Designing a minibinder against a Planctomycetota branching enzyme

A surface that mixes positive charges with exposed aromatic rings poses an awkward problem. Charged groups are already well solvated by water, while rings offer nonpolar surface that a partner must cover without burying its own polar atoms unpaired. The site here, on a 1,4-alpha-glucan branching enzyme from Planctomycetota (possibly a single domain of it), had both, spread over strands and loops. Nothing was measured: all structures and outcomes below were computed predictions.

Target sequence: MSRTKTRRSVTKPVTKSKSTSKRTTDHKEIMKWAENRGGQPAAVKRTRGSKETGLIRIDFPGYSGSKSLEHISWDDFFKKFDKSKLQLVYQDKTKDGKKSRFNRLVKIKK

Starting 66-residue binder: DYEEVIQGFYSLRDNYPEEEERIRKSKEPKRELKRLVKKFRRESPFKYSEYILRLIYRLALKDILQ

Here is the predicted structure of the unmutated complex.
Amino acid sequence: MSRTKTRRSVTKPVTKSKSTSKRTTDHKEIMKWAENRGGQPAAVKRTRGSKETGLIRIDFPGYSGSKSLEHISWDDFFKKFDKSKLQLVYQDKTKDGKKSRFNRLVKIKK
Amino acid sequence: DYEEVIQGFYSLRDNYPEEEERIRKSKEPKRELKRLVKKFRRESPFKYSEYILRLIYRLALKDILQ
């Protein structure tokens, strides 16, 4: 048997600080998270045809979709973010401990 | 719905950046993309309905197959 075997951990998961998902509206926190991963603010061009200013997102390197995206300033990103009453839900690290690119922009609930 | 599908599509591509090319070159791109979407569902910290995952799959397949 040459397969790598995963050893079962005998230690209980013990820390809440290992939570993989955070929520924020803090502009500096968002910029730091994104830029530490090479992320840049962008908007999806096609979504402008939906009578909205466009769906904003964070764009990461190693992706070939640049013809469908428009890179924008952080100022323009946050203008849309604040106007749309969004928060960023993001993962700091994957379950494997690597920097995560998982994020989602969601509306804030009252 | 449209915004959720778009965010999911880009989340899939952001977090599996080399999978598009591997799947495009595979013998069974549709099957391989289904496997990737299942992996994405397990690994994503966000929940997607089966309906939204199906739409994400369709959008990703169109992009891969042109």

At the start, the binder's first helix lay across the target, with Tyr10 against target Arg57 and Leu69, and Asp14 in a salt bridge with Arg57. Binder Asn15, Tyr16, Phe40, Ser44, Pro45 and Phe46 gathered around target Phe102. Each trial made one or more swaps in the parent, meaning the best design so far, and was compared with it.

Trial 1. With Gln7Phe and Asp14Asn, both in the first helix, computed binding went down. Gln7 had hydrogen-bonded to the backbone of target Leu105, whereas the phenylalanine lay against target Arg57 and Arg104. Asn14 kept the contacts with target Phe60 and Arg101 and relieved a like-charge approach to target Asp59, but gave up the salt bridge to Arg57. Trading polar bonds for ring contact may have been costly, though neither swap could be blamed alone. The parent was kept.

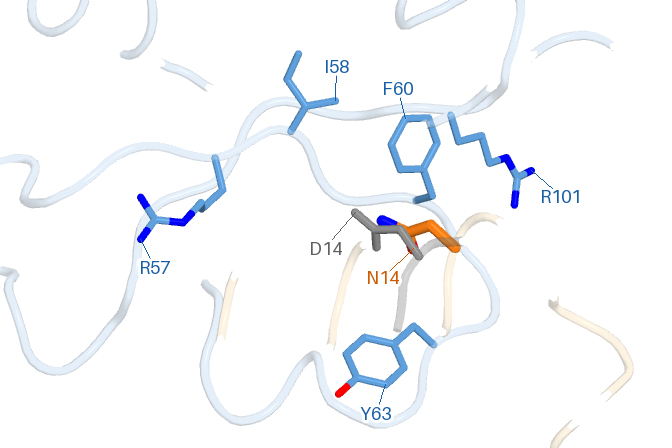
Asp14Asn near target Arg57, Phe60 and Arg101, with the old side chain gray, the new one orange and target residues blue. Dashes in these pictures mark polar contacts in a single prediction; a bond that most other predictions lack is treated as absent in the text.

Trial 2. Pro45Lys, in the loop after the third helix, brought a large predicted loss. The proline had rested against target Gln91 and Phe102, and the variant could not be placed reliably on the target. Proline restricts the backbone and offers a compact nonpolar ring, so a flexible, charged lysine plausibly sacrificed both loop shape and fit.

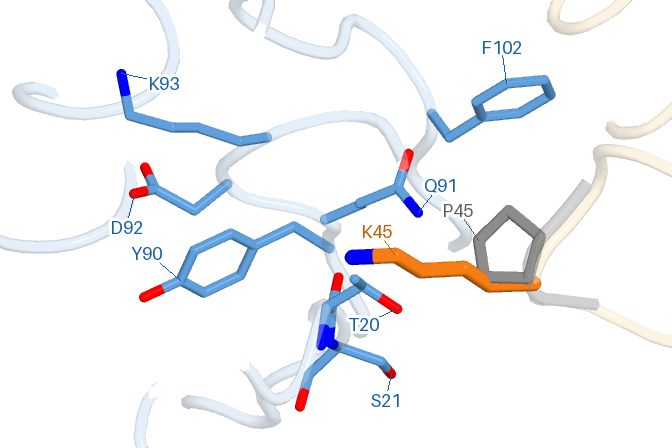
Pro45Lys, laid onto the parent's pose, near target Gln91 and Phe102.

Trial 3. The design carrying Gln7Glu and Ile64Val was predicted to bind more tightly. Glu7 gave up the bond to the target's Leu105 backbone and formed a salt bridge with Arg104, a strand residue that binder Tyr48 now also touched and hydrogen-bonded. Position 64, in the fourth helix, had no lasting target contact before or after. An acid meeting an arginine was the likelier explanation, although the swaps were not separated. Both were carried forward in the new parent.

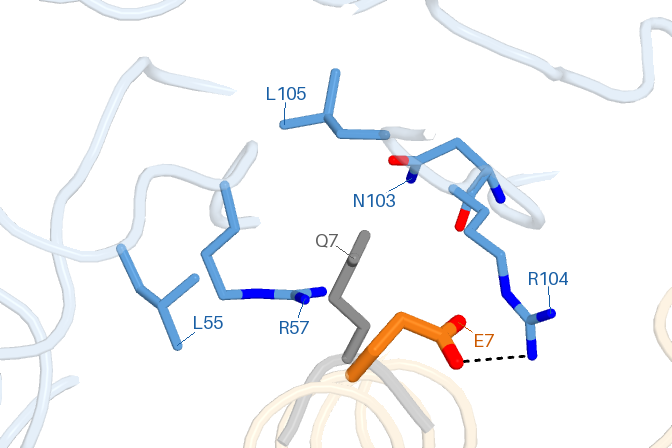
Gln7Glu beside target Arg104 and Leu105.

Trial 4. Combining Arg42Trp with Phe46Gln made the modelled interaction much weaker, and no dependable binding arrangement emerged. Arg42, in the third helix, had only grazed target Lys95, but the loop residue Phe46 had nestled among target Val89, Phe102, Asn103 and Arg104. Replacing that ring with a polar amide seemed the more likely cause, though the bulky tryptophan could have contributed.

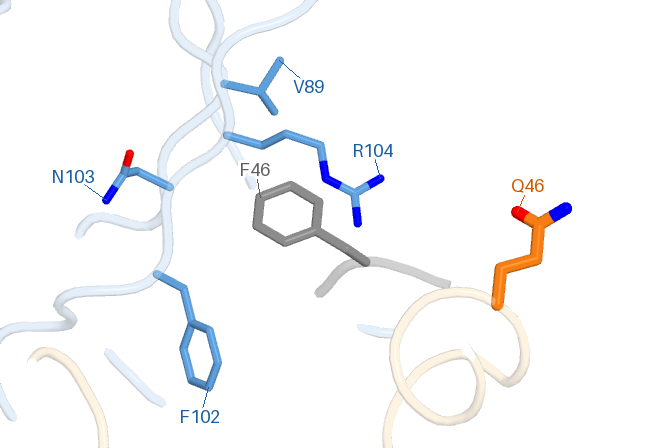
Phe46Gln, laid onto the parent's pose, among target Val89, Phe102, Asn103 and Arg104.

Trial 5. Arg13Tyr and Asn15Gln, in the first helix, gave a far poorer predicted binder. In the parent, Arg13 had only brushed target Ser64 and Ser66, while Asn15 lay against target Arg101 and Phe102 and hydrogen-bonded to the Arg101 backbone. Glutamine's extra methylene might have pushed the amide out of register, but the variant's position was too uncertain to show this, and the tyrosine remained a suspect.

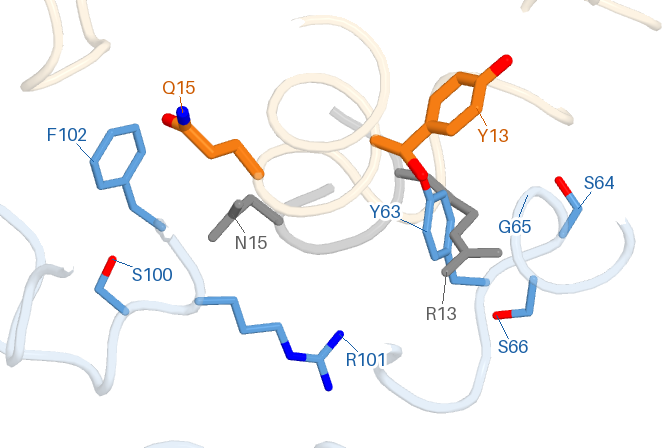
Asn15Gln and Arg13Tyr with target Ser64, Ser66, Arg101 and Phe102.

Trial 6. On swapping Glu20Leu in the second helix, computed binding went up. The glutamate had made no persistent target contact; the leucine settled against Tyr63, in a target loop. Its neighbours engaged that loop too: binder Pro17 met Gly62, and binder Arg13 and Glu21 hydrogen-bonded to the backbones of Ser66 and Ser64, respectively. Binder Tyr48 lost some contact with target Arg104. A nonpolar side chain probably covered the tyrosine ring better than a water-seeking carboxylate could. This design became the parent.

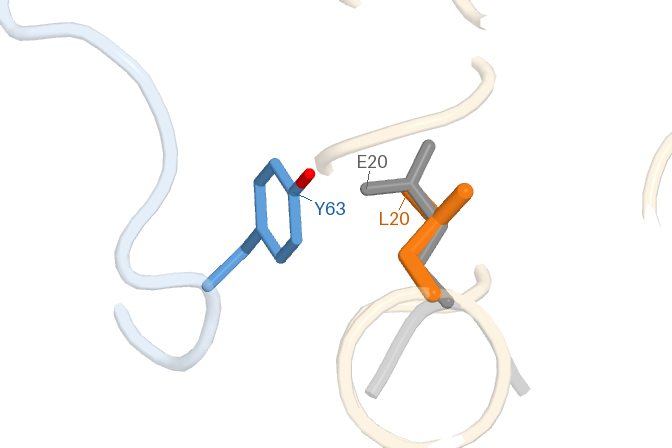
Glu20Leu next to target Tyr63.

Trial 7. Glu18Lys, also in the second helix, left computed binding essentially unchanged. Neither side chain made lasting contact with the target, which probably explained why even a charge reversal mattered so little. The parent retained Glu18.

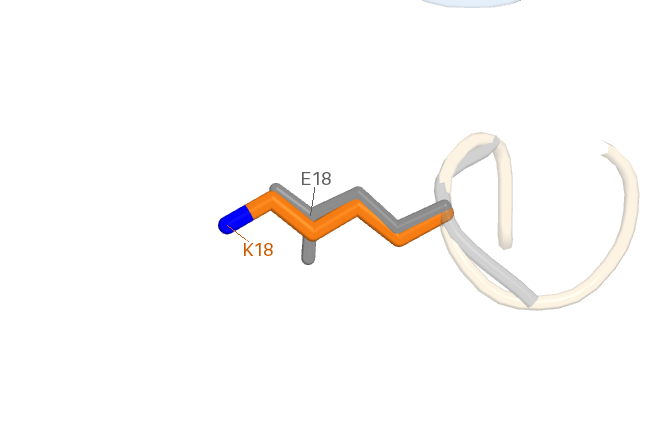
Glu18Lys, with no target residue near enough to be drawn.

Trial 8. A large predicted loss followed Tyr16Leu, in the loop between the first two helices. The tyrosine had leaned on target Phe102, and the shorter leucine no longer held that contact. Binder Arg13, Pro17 and Glu21 also lost their recently gained contacts with the target's Tyr63 loop. A new salt bridge from Arg13 to target Asp59 and a contact between binder Tyr2 and target Leu55 did not compensate. Tyr16 thus appeared to help seat its neighbours as well as cover Phe102.

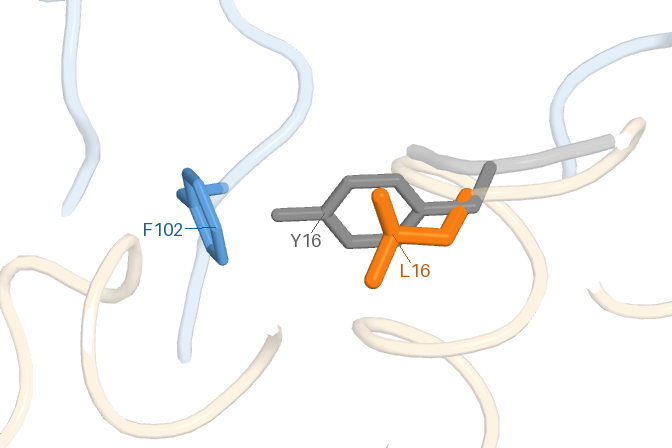
Tyr16Leu beside target Phe102.

Trial 9. With Lys34Glu and Lys47Arg, the modelled interaction stayed about as strong. Position 34, in the third helix, had no regular target contact with either charge. Loop position 47 stayed positive and only skimmed target Arg104 in both forms. Neither swap was carried forward.

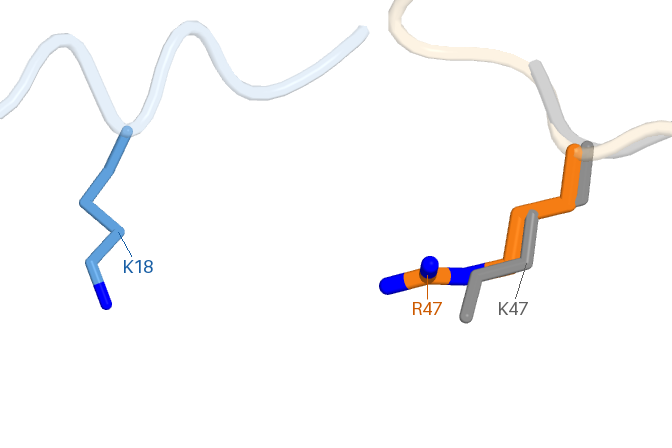
Lys47Arg with target Lys18.

Trial 10. Phe40Ile together with Arg42Phe, both in the third helix, yielded a poorer predicted binder. Phe40 had touched target Phe102, and isoleucine did not. Position 42 gained a hydrogen bond to target Lys95, though through its backbone, not its new ring. Elsewhere, binder Ser11 met Phe102 and binder Asp14 no longer sat close to target Asp59. Losing a ring from around Phe102 may have outweighed these changes, but the pair was not tested separately.

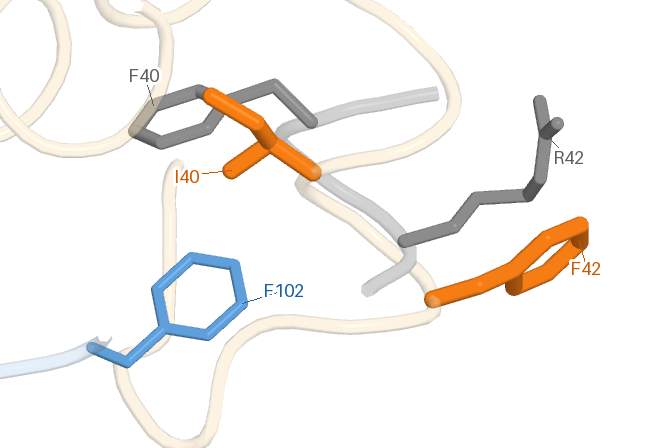
Arg42Phe and Phe40Ile near target Phe102.

Trial 11. Glu4Gln, early in the first helix, made little difference to computed binding. Glu4 had formed a salt bridge with target Arg104 in the starting design, but in this parent it scarcely reached that residue, and the glutamine made no sustained contact. With binder Glu7 paired to Arg104, the charge at position 4 was apparently dispensable. The parent stood.

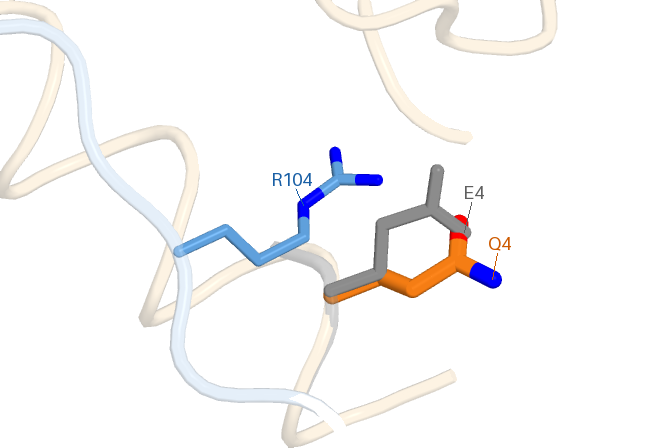
Glu4Gln near target Arg104.

Trial 12. The pair Arg13Gln and Glu43Lys was predicted to bind far more weakly, with no trustworthy placement on the target. Arg13 had lain along target Tyr63 and hydrogen-bonded to the Ser66 backbone, a reach that glutamine might not match. Glu43, in the third helix, had only just touched target Phe102, but lysine there added positive charge near an already basic loop. Either swap could have been responsible.

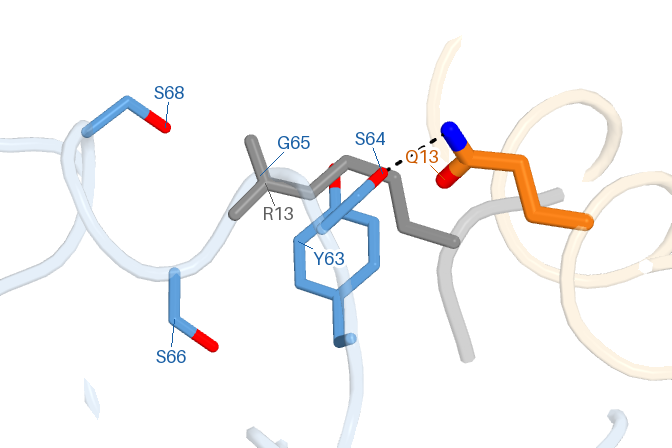
Arg13Gln beside target Tyr63, Ser64 and Ser66.

Trial 13. When Arg13Tyr was paired with Phe46Tyr, the modelled interaction got weaker. Tyr13 still met target Tyr63 but lacked the bond to the Ser66 backbone. Tyr46 touched only target Arg104, losing Val89, Phe102 and Asn103. Binder Tyr48 lost its hydrogen bond to Arg104, and binder Asp63 its bonds to Ser66, while binder Arg24 gained one to target Ser64. Both ends of the interface were disturbed, so the cost could not be assigned to one swap.

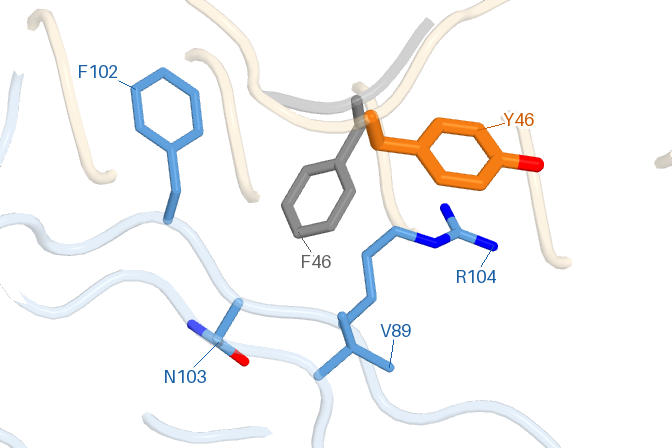
Phe46Tyr, from the paired swap, with target Val89, Phe102, Asn103 and Arg104.

Trial 14. Phe46Tyr on its own produced a predicted loss. This time the ring stayed against target Phe102, Asn103 and Arg104, but a hydrogen bond to the Val89 backbone replaced the nonpolar contact with that residue. Binder Tyr16 slipped off Phe102, and binder Asp63 traded a bond to target Ser66 for contact with target Tyr63. The added hydroxyl seemingly disturbed a close fit, showing that a new hydrogen bond need not be a net benefit.

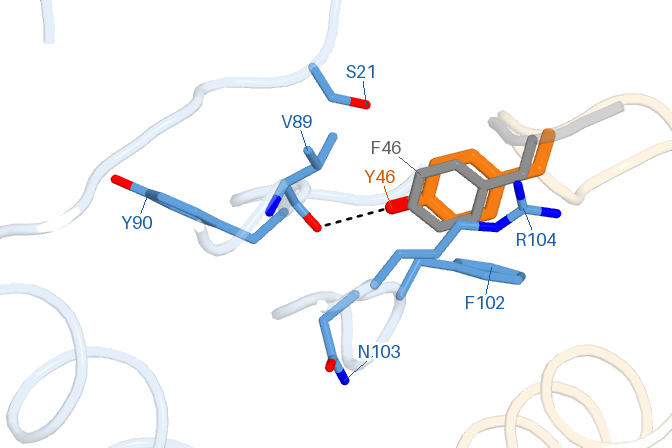
Phe46Tyr alone, among target Val89, Phe102, Asn103 and Arg104.

Trial 15. Computed binding fell sharply with Arg42Tyr and Ser44Gly, and the complex could not be modelled with confidence. Arg42 had been marginal to target Lys95, whereas Ser44 had sat against target Phe102. Glycine removed that side chain and may have loosened the loop carrying binder Pro45 and Phe46. However, every trial placing a ring at position 42 had also fared worse, always alongside another swap, so the cause stayed open.

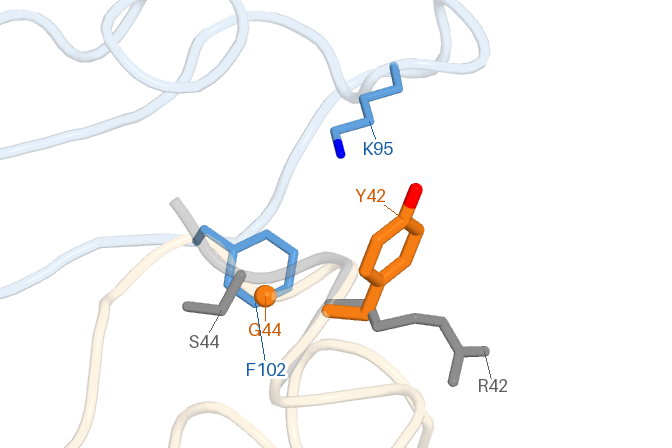
Ser44Gly and Arg42Tyr, laid onto the parent's pose, near target Lys95 and Phe102.

Trial 16. Leu20Trp with Glu43Asp was predicted to bind more weakly. Tryptophan still touched target Tyr63, and Asp43 remained peripheral, brushing target Lys95 and Phe102. Yet binder Arg13 lost its bond to the target's Ser66 backbone, Pro17 left target Gly62, and Tyr16 left target Phe102. The larger ring may have wedged this region away from the target, though the aspartate could not be excluded.

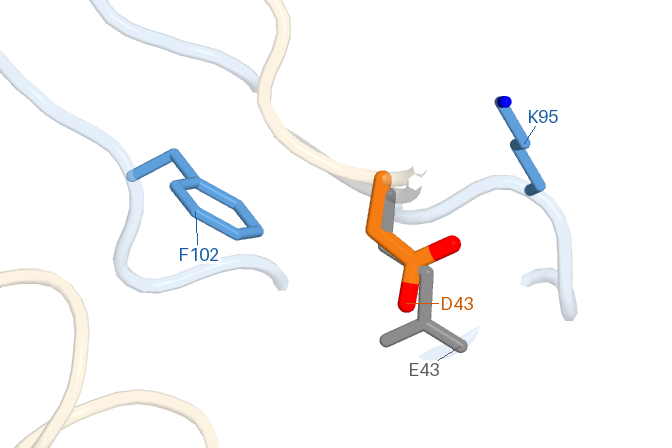
Glu43Asp near target Lys95 and Phe102.

Trial 17. Phe46Leu made a much poorer predicted binder. Leucine kept contact with target Arg104 but not with Val89, Phe102 or Asn103, and Arg104 lost both its salt bridge to binder Glu7 and its hydrogen bond to binder Tyr48. Being nonpolar was evidently not enough. Taken with the tyrosine and glutamine variants, this suggested that the position needed a broad, flat ring without a polar tip.

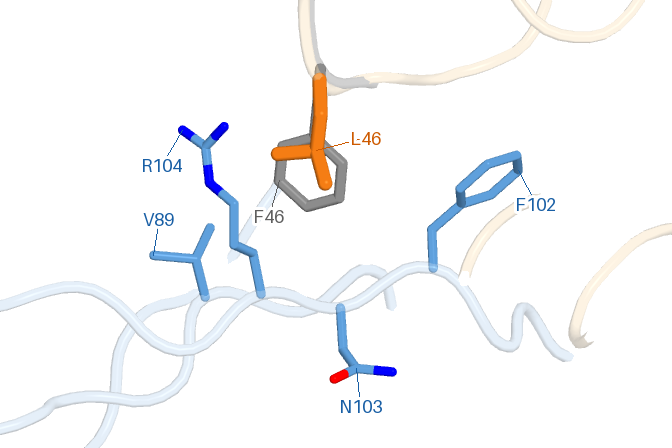
Phe46Leu among target Val89, Phe102, Asn103 and Arg104.

The best design overall came from trial 6 and carried Gln7Glu, Glu20Leu and Ile64Val. It was a far better predicted binder than the starting design, and its interface was modelled with confidence.

Final sequence: DYEEVIEGFYSLRDNYPEELERIRKSKEPKRELKRLVKKFRRESPFKYSEYILRLIYRLALKDVLQ

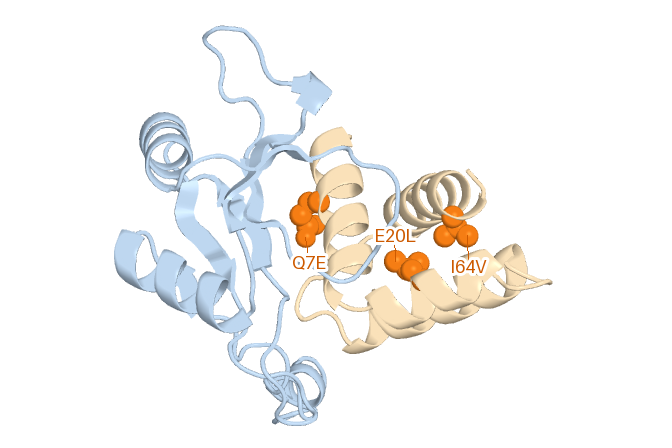
The whole final complex, with the target pale blue, the binder pale orange and the side chains that differ from the start as orange spheres.

For this target, the predictions favored close enclosure of Phe102 by binder Tyr16, Phe40, Ser44, Pro45 and Phe46. Single swaps gave the firmest support to phenylalanine at 46, tyrosine over leucine at 16, and proline over lysine at 45. At the target's Tyr63 loop, they favored a moderately sized nonpolar residue such as leucine at binder position 20, with Arg13 and Glu21 bonding to the loop's backbone.

The favored design also met the target's arginines with acids, Glu7 for Arg104 and Asp14 for Arg57, and kept Asn15 bonded to the Arg101 backbone. These preferences, like those at 13, 40 and 44, rested on paired swaps and were less certain; Tyr10 and Glu21 were never varied. Charge changes at binder positions 4, 18 and 34 made little predicted difference. The changes to avoid were shrinking or adding polarity to the residues around target Phe102 and, more tentatively, removing Arg13 or adding bulk at binder position 20.